Side-chain replacements in a minibinder against 40S ribosomal protein S12

The target was 40S ribosomal protein S12: MSDAGSETASNHPEVEAQEVEVAAPSGPMSVEDALEQVIKTALVHDGLARGLRECAKALDKKEAHLCVLVETVTEAEYLKLIEALCTEHGIQLIKVSDAKVLGQWAGLAKIDREGKPRKVVGCSCVVITNYGEDSAALQVLLEYFKTR

The starting binder was: SSSDSSDSRDIIMDRILRIMIEIIKDLKRKIKNGEEPDEDSKEFLEVLKEIAKDRAKRRGYPEALEEILNA

The two are predicted to dock like this:
């Protein structure tokens, strides 16, 4: 059939929004904002491995969908290992800059009564084994992987 | 091409397993020399040994398995 007409967008009822809004779910927020939401969702669905120990296990067993790593605090040898495991299994790898932020996202913090993190344990690596929900944030990440 | 056979050793000992073994040796050497690795590295060492042994068995690398057990 004539698939060439990706501009057959006129055939879609509400398509005019695509030219402007196609990027809107991903456009204004960073990959980092989407990543935070995806990690938190995976956590509450028991789909998050946390720390190099759990992550290496999950990556080696092909249970992983996404790996997130703090490059600046990870020994170069450990980084090399994690990268190699991701490559072997075709797992996307995102690097972030702050281990305490990642630890917060991963639930490695005590939350006080005011809702503020109290004892944040830095985390250098997490692995998502179950995204939990199909969300707008997840779609932002998946699109980022396709286009980068 | 065919047995370009540095690859036979690499194939027998895949790159990931070799990286794991190198890390295991480095951490053990630091411990033996009194250079205590941090707690995260100690925990990682134990997991790496477990993963590397399992990987060596699954991939059929008996030489690597002995190296890991002796390391």
């Amino acid at each position: 059939m004539s698939d060439a007409g990706s501009e057959t967008a006129s055939n879609h009822p509400e398509v005019e929004a695509q030219e402007v809004e196609v990027a809107a779910p991903s456009g204004p927020m960073s990959v980092e904002d989407a990543l935070e939401q995806v990690i938190k969702t995976a956590l509450v669905h028991d789909g998050l491995a946390r720390g190099l120990r759990e992550c290496a296990k999950a990556l080696d067993k092909k249970e992983a969908h996404l790996c997130v790593l703090v490059e600046t605090v990870t020994e170069a040898e450990y980084l090399k290992l994690i990268e190699a495991l991701c490559t072997e299994h075709g797992i996307q790898l995102i690097k972030v800059s702050d281990a305490k932020v990642l630890g917060q996202w991963a639930g490695l913090a005590k939350i006080d009564r005011e809702g503020k993190p109290r004892k944040v344990v830095g985390c250098s690596c997490v692995v998502i084994t179950n995204y939990g929900e199909d969300s707008a944030a997840l779609q932002v990440l998946l699109e980022y992987f396709k286009t980068r | 091409s065919s047995s370009d056979s540095s690859d036979s050793r690499d194939i027998i000992m895949d790159r990931i397993l070799r990286i794991m073994i190198e890390i295991i040796k480095d951490l053990k050497r630091k411990i033996k020399n009194g250079e205590e690795p941090d707690e995260d590295s100690k925990e990682f060492l134990e997991v790496l040994k477990e993963i590397a042994k399992d990987r060596a068995k699954r991939r059929g690398y008996p030489e690597a398995l002995e190296e890991i057990l002796n390391a």

All structures and binding outcomes described here were predicted by computation, and none was measured.

Mutant 1, Glu22Arg: predicted binding improved over the starting design, the initial reference. On the binder's first helix, Glu22 had only grazed target Lys80, whereas Arg22 formed a salt bridge with target Glu77. A close approach of like charges, between binder Asp26 and that same glutamate, also disappeared. A positive side chain probably suited this acidic spot by supplying attraction where there had been repulsion. This mutant became the reference.

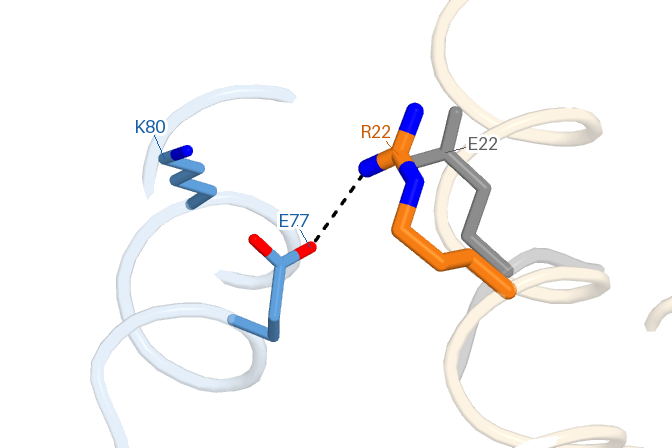
Glu22Arg near target Glu77 and Lys80, with the old side chain in gray, the new one in orange and target residues in blue. Here and below, any dashes link polar atoms that lie close in one sampled model; the discussion ignores those that don't recur across predictions.

With Glu43Tyr, mutant 2 was expected to bind less tightly than the reference. Glu43, on the binder's second helix, had formed a salt bridge with target Arg53, which the tyrosine hardly touched. The neutral ring apparently gave up a charge pair without providing useful packing in return, and the replacement was dropped.

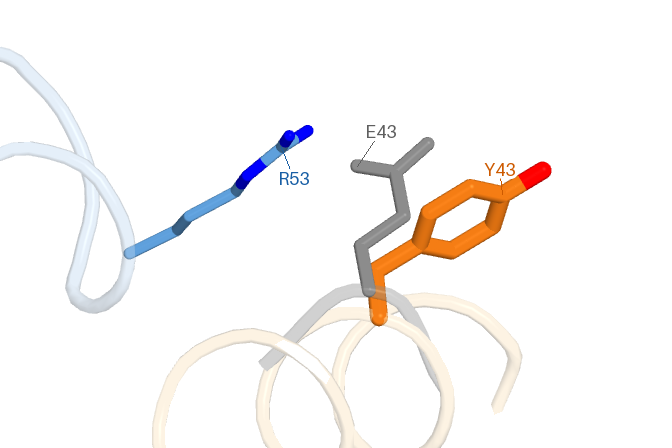
Glu43Tyr beside target Arg53.

Mutant 3, bearing Arg55Lys, was predicted to underperform the reference. From the second helix, binder Arg55 had paired with both Asp60 and Glu88 of the target, while the lysine paired only with Asp60. The charge was unchanged, so arginine's longer reach and broader hydrogen-bonding group may have fitted better between the two acids. Arg55 stayed.

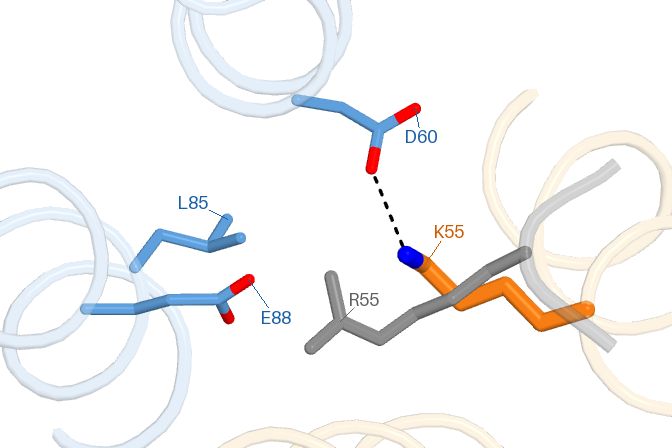
Arg55Lys with target Asp60, Leu85 and Glu88.

Mutant 4, Arg58Ala: computed binding held about steady against the reference. Shortening this second-helix residue removed its salt bridge to target Asp60. Binder Ile51 also lost its packing against target Lys57, but binder Asp54 no longer sat close to the like charge of Asp60. That relief may have offset the losses, or the bridge may have mattered little while binder Arg55 held the same aspartate. The reference was unchanged.

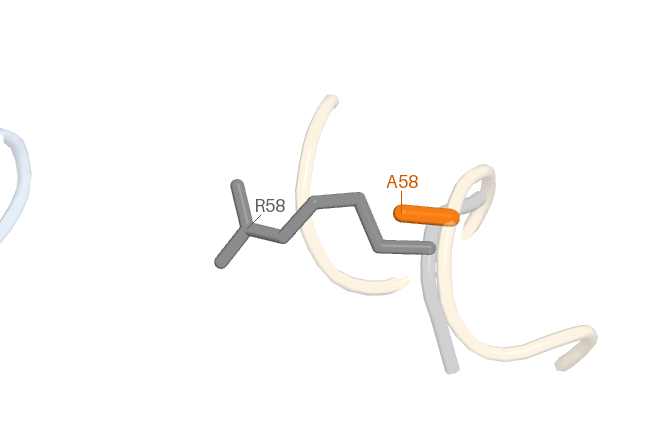
Arg58Ala, with the old binder laid onto the new pose and no target residue near enough to be drawn.

With Arg22Glu and Glu43Asp, mutant 5 was expected to bind more weakly than the reference. Restoring glutamate at binder position 22 removed the salt bridge to target Glu77 and brought back the unfavorable proximity of binder Asp26 to that residue. The shorter Asp43 still bridged to target Arg53. Since mutant 1 had isolated the effect of position 22, the reversal was the likelier cause, although a cost from Asp43 could not be excluded. Neither replacement was kept.

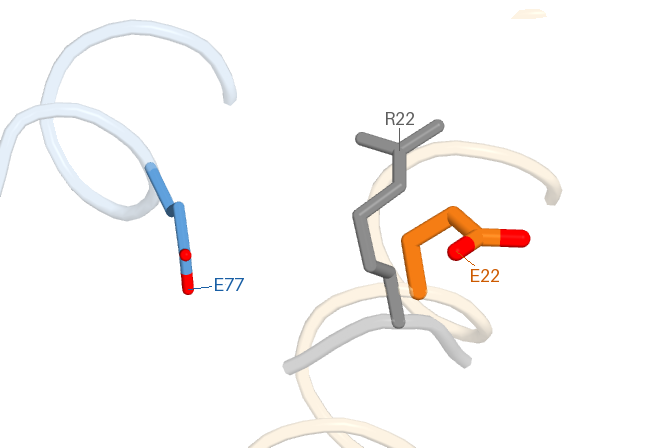
Arg22Glu beside target Glu77.

Mutant 6, bearing Ile23Leu and Leu48Gln, fell far below the reference in the predictions. Ile23, on the binder's first helix, had rested against target Glu77, Tyr78 and Leu81, and Leu48, on the second, had lightly touched Leu81. The mutant could not be placed on the target with confidence, so its contacts could not be read. Altered branching at 23 may have spoiled the fit, or a polar glutamine may have disturbed the hydrophobic packing around 48. Both were discarded.

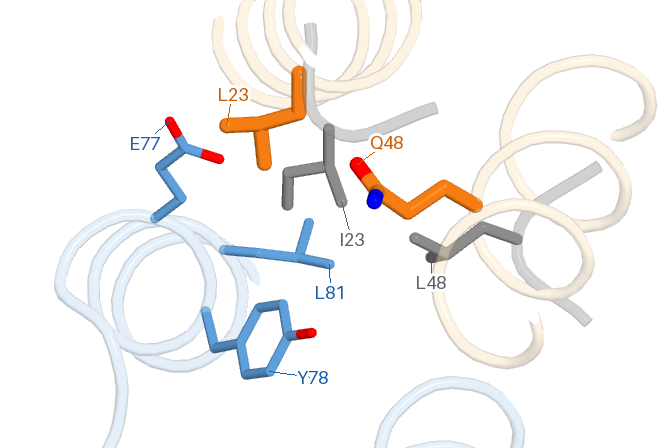
Ile23Leu and Leu48Gln with target Glu77, Tyr78 and Leu81.

Mutant 7, Asp40Glu and Asp54Arg: modelled binding improved over the reference. Both positions lay on the binder's second helix. Asp40 had made no steady contact, but the longer Glu40 packed against target Leu52. Asp54 had faced the like charge of target Asp60, and Arg54 turned that encounter into a salt bridge.

Nearby contacts shifted too. Binder Ser41 gained a hydrogen bond to target Tyr78, binder Leu48 settled against target Leu81, and binder Glu43 traded its salt bridge with target Arg53 for packing. Binder Ile51 left target Lys57, and binder Arg58 gave up its bridge to Asp60. The charge reversal offered a plausible explanation, but the two replacements were not tested apart. Both were carried forward in the new reference.

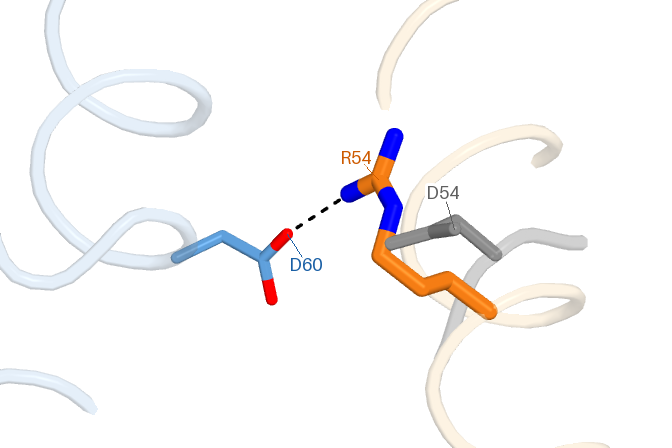
Asp54Arg beside target Asp60.

With Ile12Leu and Ser41Asp, mutant 8 was expected to bind less tightly than the reference. Position 12, on the binder's first helix, had no stable target contact with either side chain. On the second helix, Asp41 merely brushed target Tyr78, to which Ser41 had been hydrogen bonded. Packing was also lost between binder Glu40 and target Leu52, and between binder Leu48 and target Leu81. The contacts suggested that a carboxylate at 41 sat poorly beside this largely nonpolar patch. The mutant was set aside.

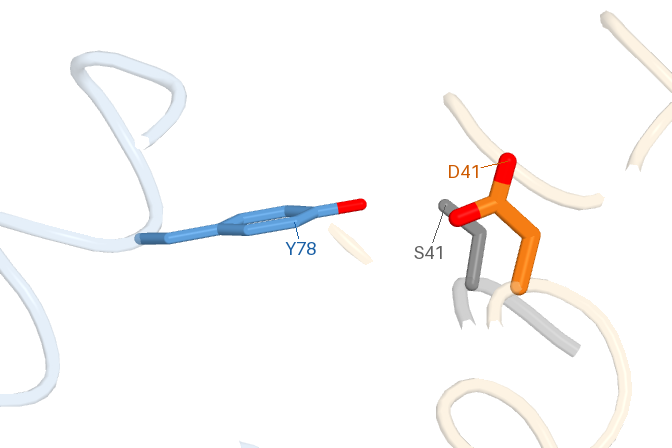
Ser41Asp beside target Tyr78.

Mutant 9, bearing Glu40Asn and Phe44Asp, was computed to underperform the reference. Asn40 lost the contact with target Leu52. Phe44, on the binder's second helix, had lain against target Leu52 and Tyr78, whereas Asp44 paired with target Arg53. Binder Arg58 regained its bridge to target Asp60, but binder Ser41 lost its hydrogen bond and binder Leu48 its packing. Two added salt bridges apparently could not make up for the lost nonpolar contacts, and neither replacement was retained.

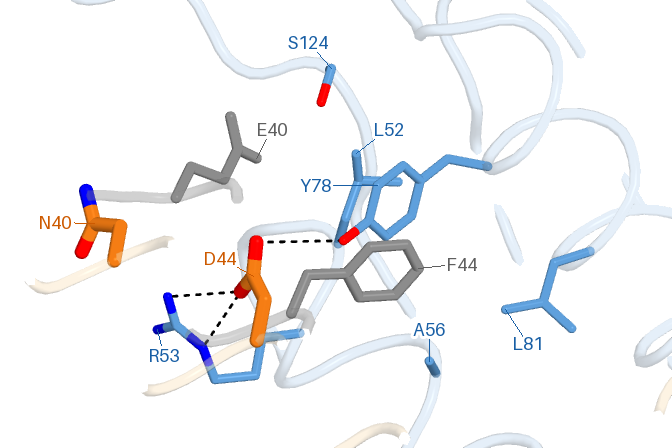
Phe44Asp and Glu40Asn among target residues including Leu52, Arg53, Tyr78 and Leu81.

Mutant 10, Arg15Tyr and Ser41Asp: predicted binding deteriorated relative to the reference. On the binder's first helix, Tyr15 packed against target Ala84, which Arg15 had scarcely reached, and binder Arg59 gained a salt bridge with target Glu88. However, Asp41 again lacked the hydrogen bond to target Tyr78, and binder Glu40 and Leu48 again lost their packing. The same losses in two mutants sharing Ser41Asp pointed toward that replacement. The reference stood.

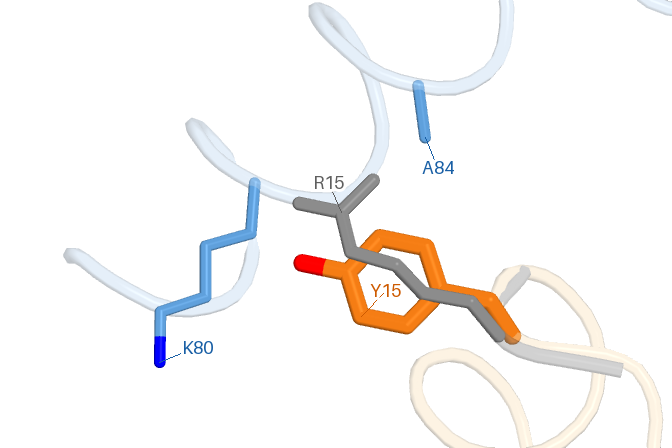
Arg15Tyr with target Lys80 and Ala84.

With Leu27Val and Glu40Met, mutant 11 was expected to hold the target less tightly than the reference did. Leu27, on the binder's first helix, had made a glancing contact with target Tyr78 that the shorter valine did not sustain. Met40, though hydrophobic, did not take over the packing of Glu40 against target Leu52, and binder Glu43 stopped packing against target Arg53. Either replacement could have loosened this side of the interface, and both were dropped.

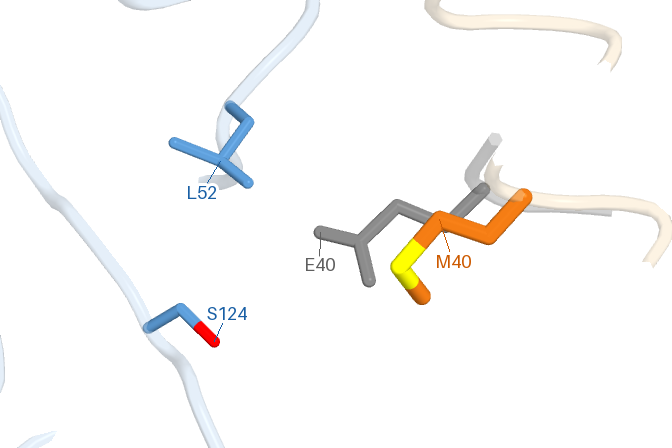
Glu40Met with target Leu52 and Ser124.

Mutant 12, bearing Ile23Val and Leu48Pro, was predicted to underperform the reference by a wide margin. In the reference, both binder residues packed against target Leu81, and Ile23 also met target Glu77 and Tyr78. No reliable bound arrangement emerged for the mutant. Valine removed a methyl group from a well-packed position, while proline, which lacks a backbone amide hydrogen, may have distorted the second helix. As in mutant 6, the two positions changed together and their effects could not be separated. Ile23 and Leu48 stayed.

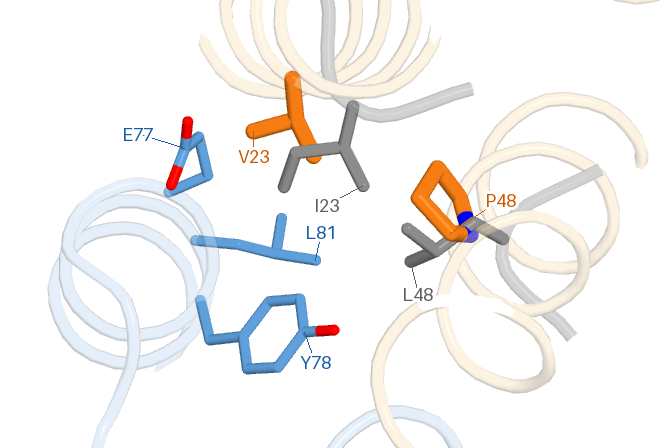
Ile23Val and Leu48Pro with target Glu77, Tyr78 and Leu81.

Mutant 13, Ile12Leu and Arg15Tyr: computed binding improved over the reference. Where binder Ile12 had made no lasting contact, Leu12 lay against target Ala84, Thr87 and Glu88. Tyr15 packed against Ala84 in place of the faint touch of Arg15. Alanine's small side chain leaves room for bulky partners, and the pair probably helped by covering more of this target helix.

Each replacement had earlier appeared alongside Ser41Asp in a mutant predicted to be weaker, which strengthened the case against the aspartate. Leu12 had not engaged the target in mutant 8, so its packing may have depended on Tyr15 or on keeping Ser41. This mutant became the reference.

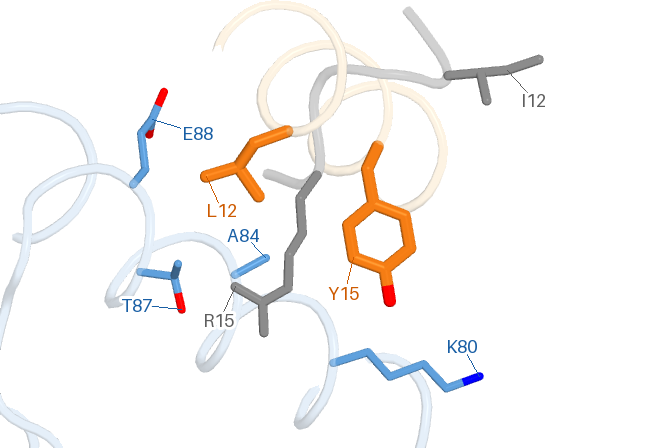
Ile12Leu and Arg15Tyr with target Lys80, Ala84, Thr87 and Glu88, the old binder laid onto the new pose.

With Ser2Asn and Val47Ala, mutant 14 was expected to bind about as tightly as the reference. Position 2, in a loop at the binder's beginning, had no steady target contact before or after. On the second helix, Ala47 packed against target Arg53 and Lys57, as Val47 had. Binder Phe44 gained contact with target Ala56, and binder Glu50 formed a salt bridge with Lys57. The smaller side chain seemed to be tolerated, but the added contacts brought no clear advantage, and the mutant was not adopted.

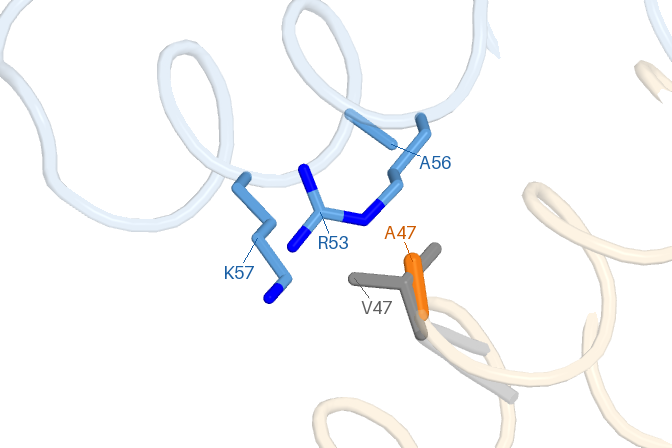
Val47Ala with target Arg53, Ala56 and Lys57.

Mutant 15, bearing Phe44Val and Arg55Ile, fared far worse than the reference in the predictions. Val44 leaned on target Arg53 instead of covering target Leu52 and Tyr78. Ile55 lost the salt bridges to target Asp60 and Glu88 and found no stable substitute, and binder Leu48 no longer packed against target Leu81. New bridges from binder Arg9 to Glu88 and from binder Glu43 to Arg53 did not compensate. Removing an aromatic contact and a charged anchor together probably accounted for the size of the drop. Both replacements were discarded.

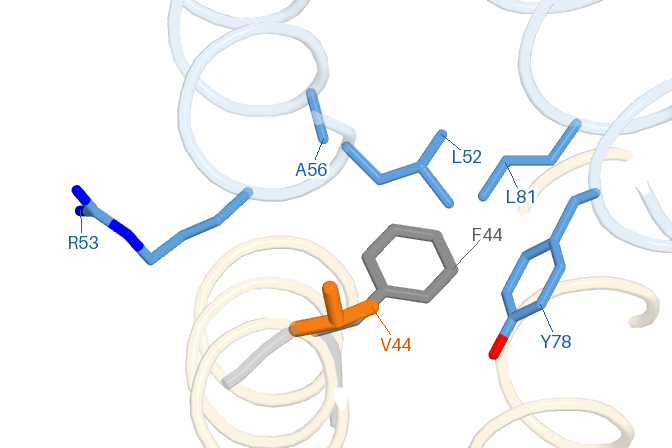
Phe44Val with target Leu52, Arg53, Ala56, Tyr78 and Leu81.

Mutant 16, Met13Val and Arg55Lys: modelled binding deteriorated relative to the reference. Position 13, on the binder's first helix, only skimmed target Glu88 with either residue, and this time Lys55 kept the bridges to both target Asp60 and Glu88. Contacts at the replaced positions therefore did not explain the result. Elsewhere, binder Asp26 approached the like charge of target Glu75 and binder Leu48 lost its packing against target Leu81, although binder Glu43 regained its bridge to target Arg53. Taken with mutant 3, this suggested that arginine's shape mattered beyond its charge, though Val13 may have contributed. Neither replacement was kept.

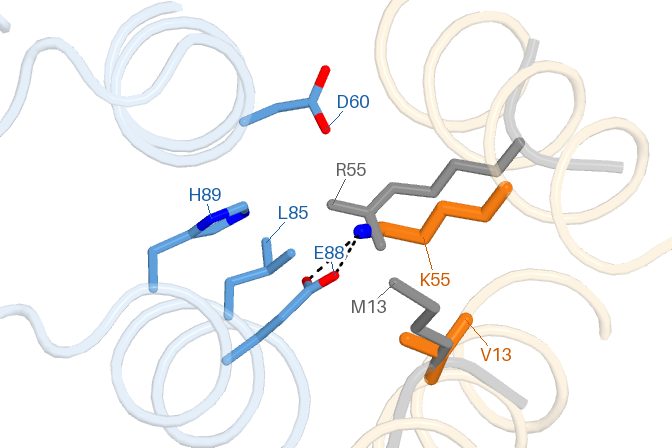
Arg55Lys and Met13Val with target Asp60, Leu85, Glu88 and His89.

With Ser2Asn and Ile31Leu, mutant 17 was expected to bind roughly as tightly as the reference. Neither the binder's loop position 2 nor its first-helix position 31 made a persistent target contact, before or after. These mild changes outside the interface appeared to be neutral and were not carried forward.

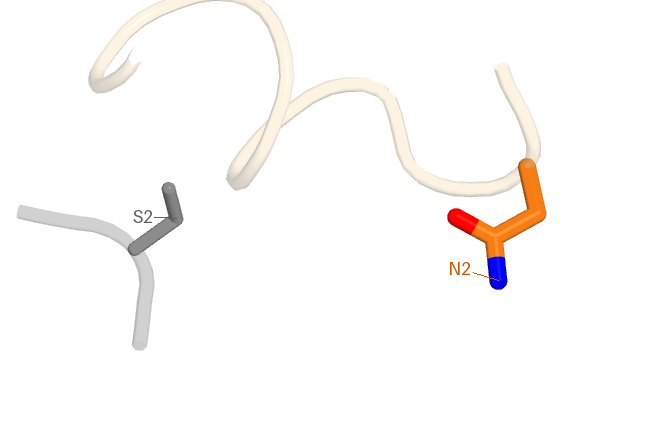
Ser2Asn, with the old binder laid onto the new pose and no target residue close enough to be drawn.

The best design overall was mutant 13, which carried Ile12Leu, Arg15Tyr, Glu22Arg, Asp40Glu and Asp54Arg. It was predicted to bind far better than the starting design, and its interface was modelled with confidence.

Its sequence was: SSSDSSDSRDILMDYILRIMIRIIKDLKRKIKNGEEPDEESKEFLEVLKEIAKRRAKRRGYPEALEEILNA

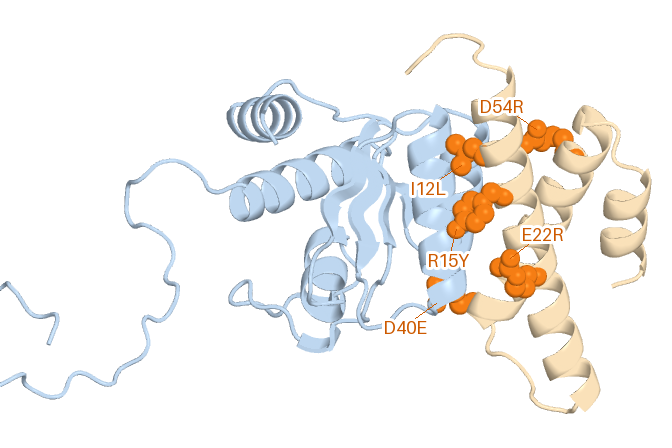
The whole final complex, with the target in pale blue, the binder in pale orange and the side chains that differ from the start as orange spheres.

The predictions favored a binder that laid nonpolar side chains along the target helix running from Glu77 to Glu88. On the binder's first helix, Leu12, Tyr15 and Ile16 gathered around target Ala84, while Ile19, Met20 and Ile23 covered target Leu81. On the second, Leu48 also met Leu81, the aromatic Phe44 covered target Leu52 and Tyr78, and Glu43, Val47 and Ile51 packed along the target stretch from Arg53 to Asp60. Alanine appeared acceptable at binder position 47. Glu40 was retained, although its packing was not among the final contacts.

Around this core, the predictions favored arginine opposite the target's acids, with binder position 22 facing Glu77, 54 facing Asp60, and 55 spanning Asp60 and Glu88. They disfavored glutamate at binder position 22, tyrosine at 43 and lysine at 55. On the less direct evidence of paired replacements, they also argued against aspartate at 41 or 54, against removing the ring at 44, and against disturbing Ile23 and Leu48 together. Extra salt bridges did not rescue predicted binding in mutants that had lost part of the central nonpolar packing.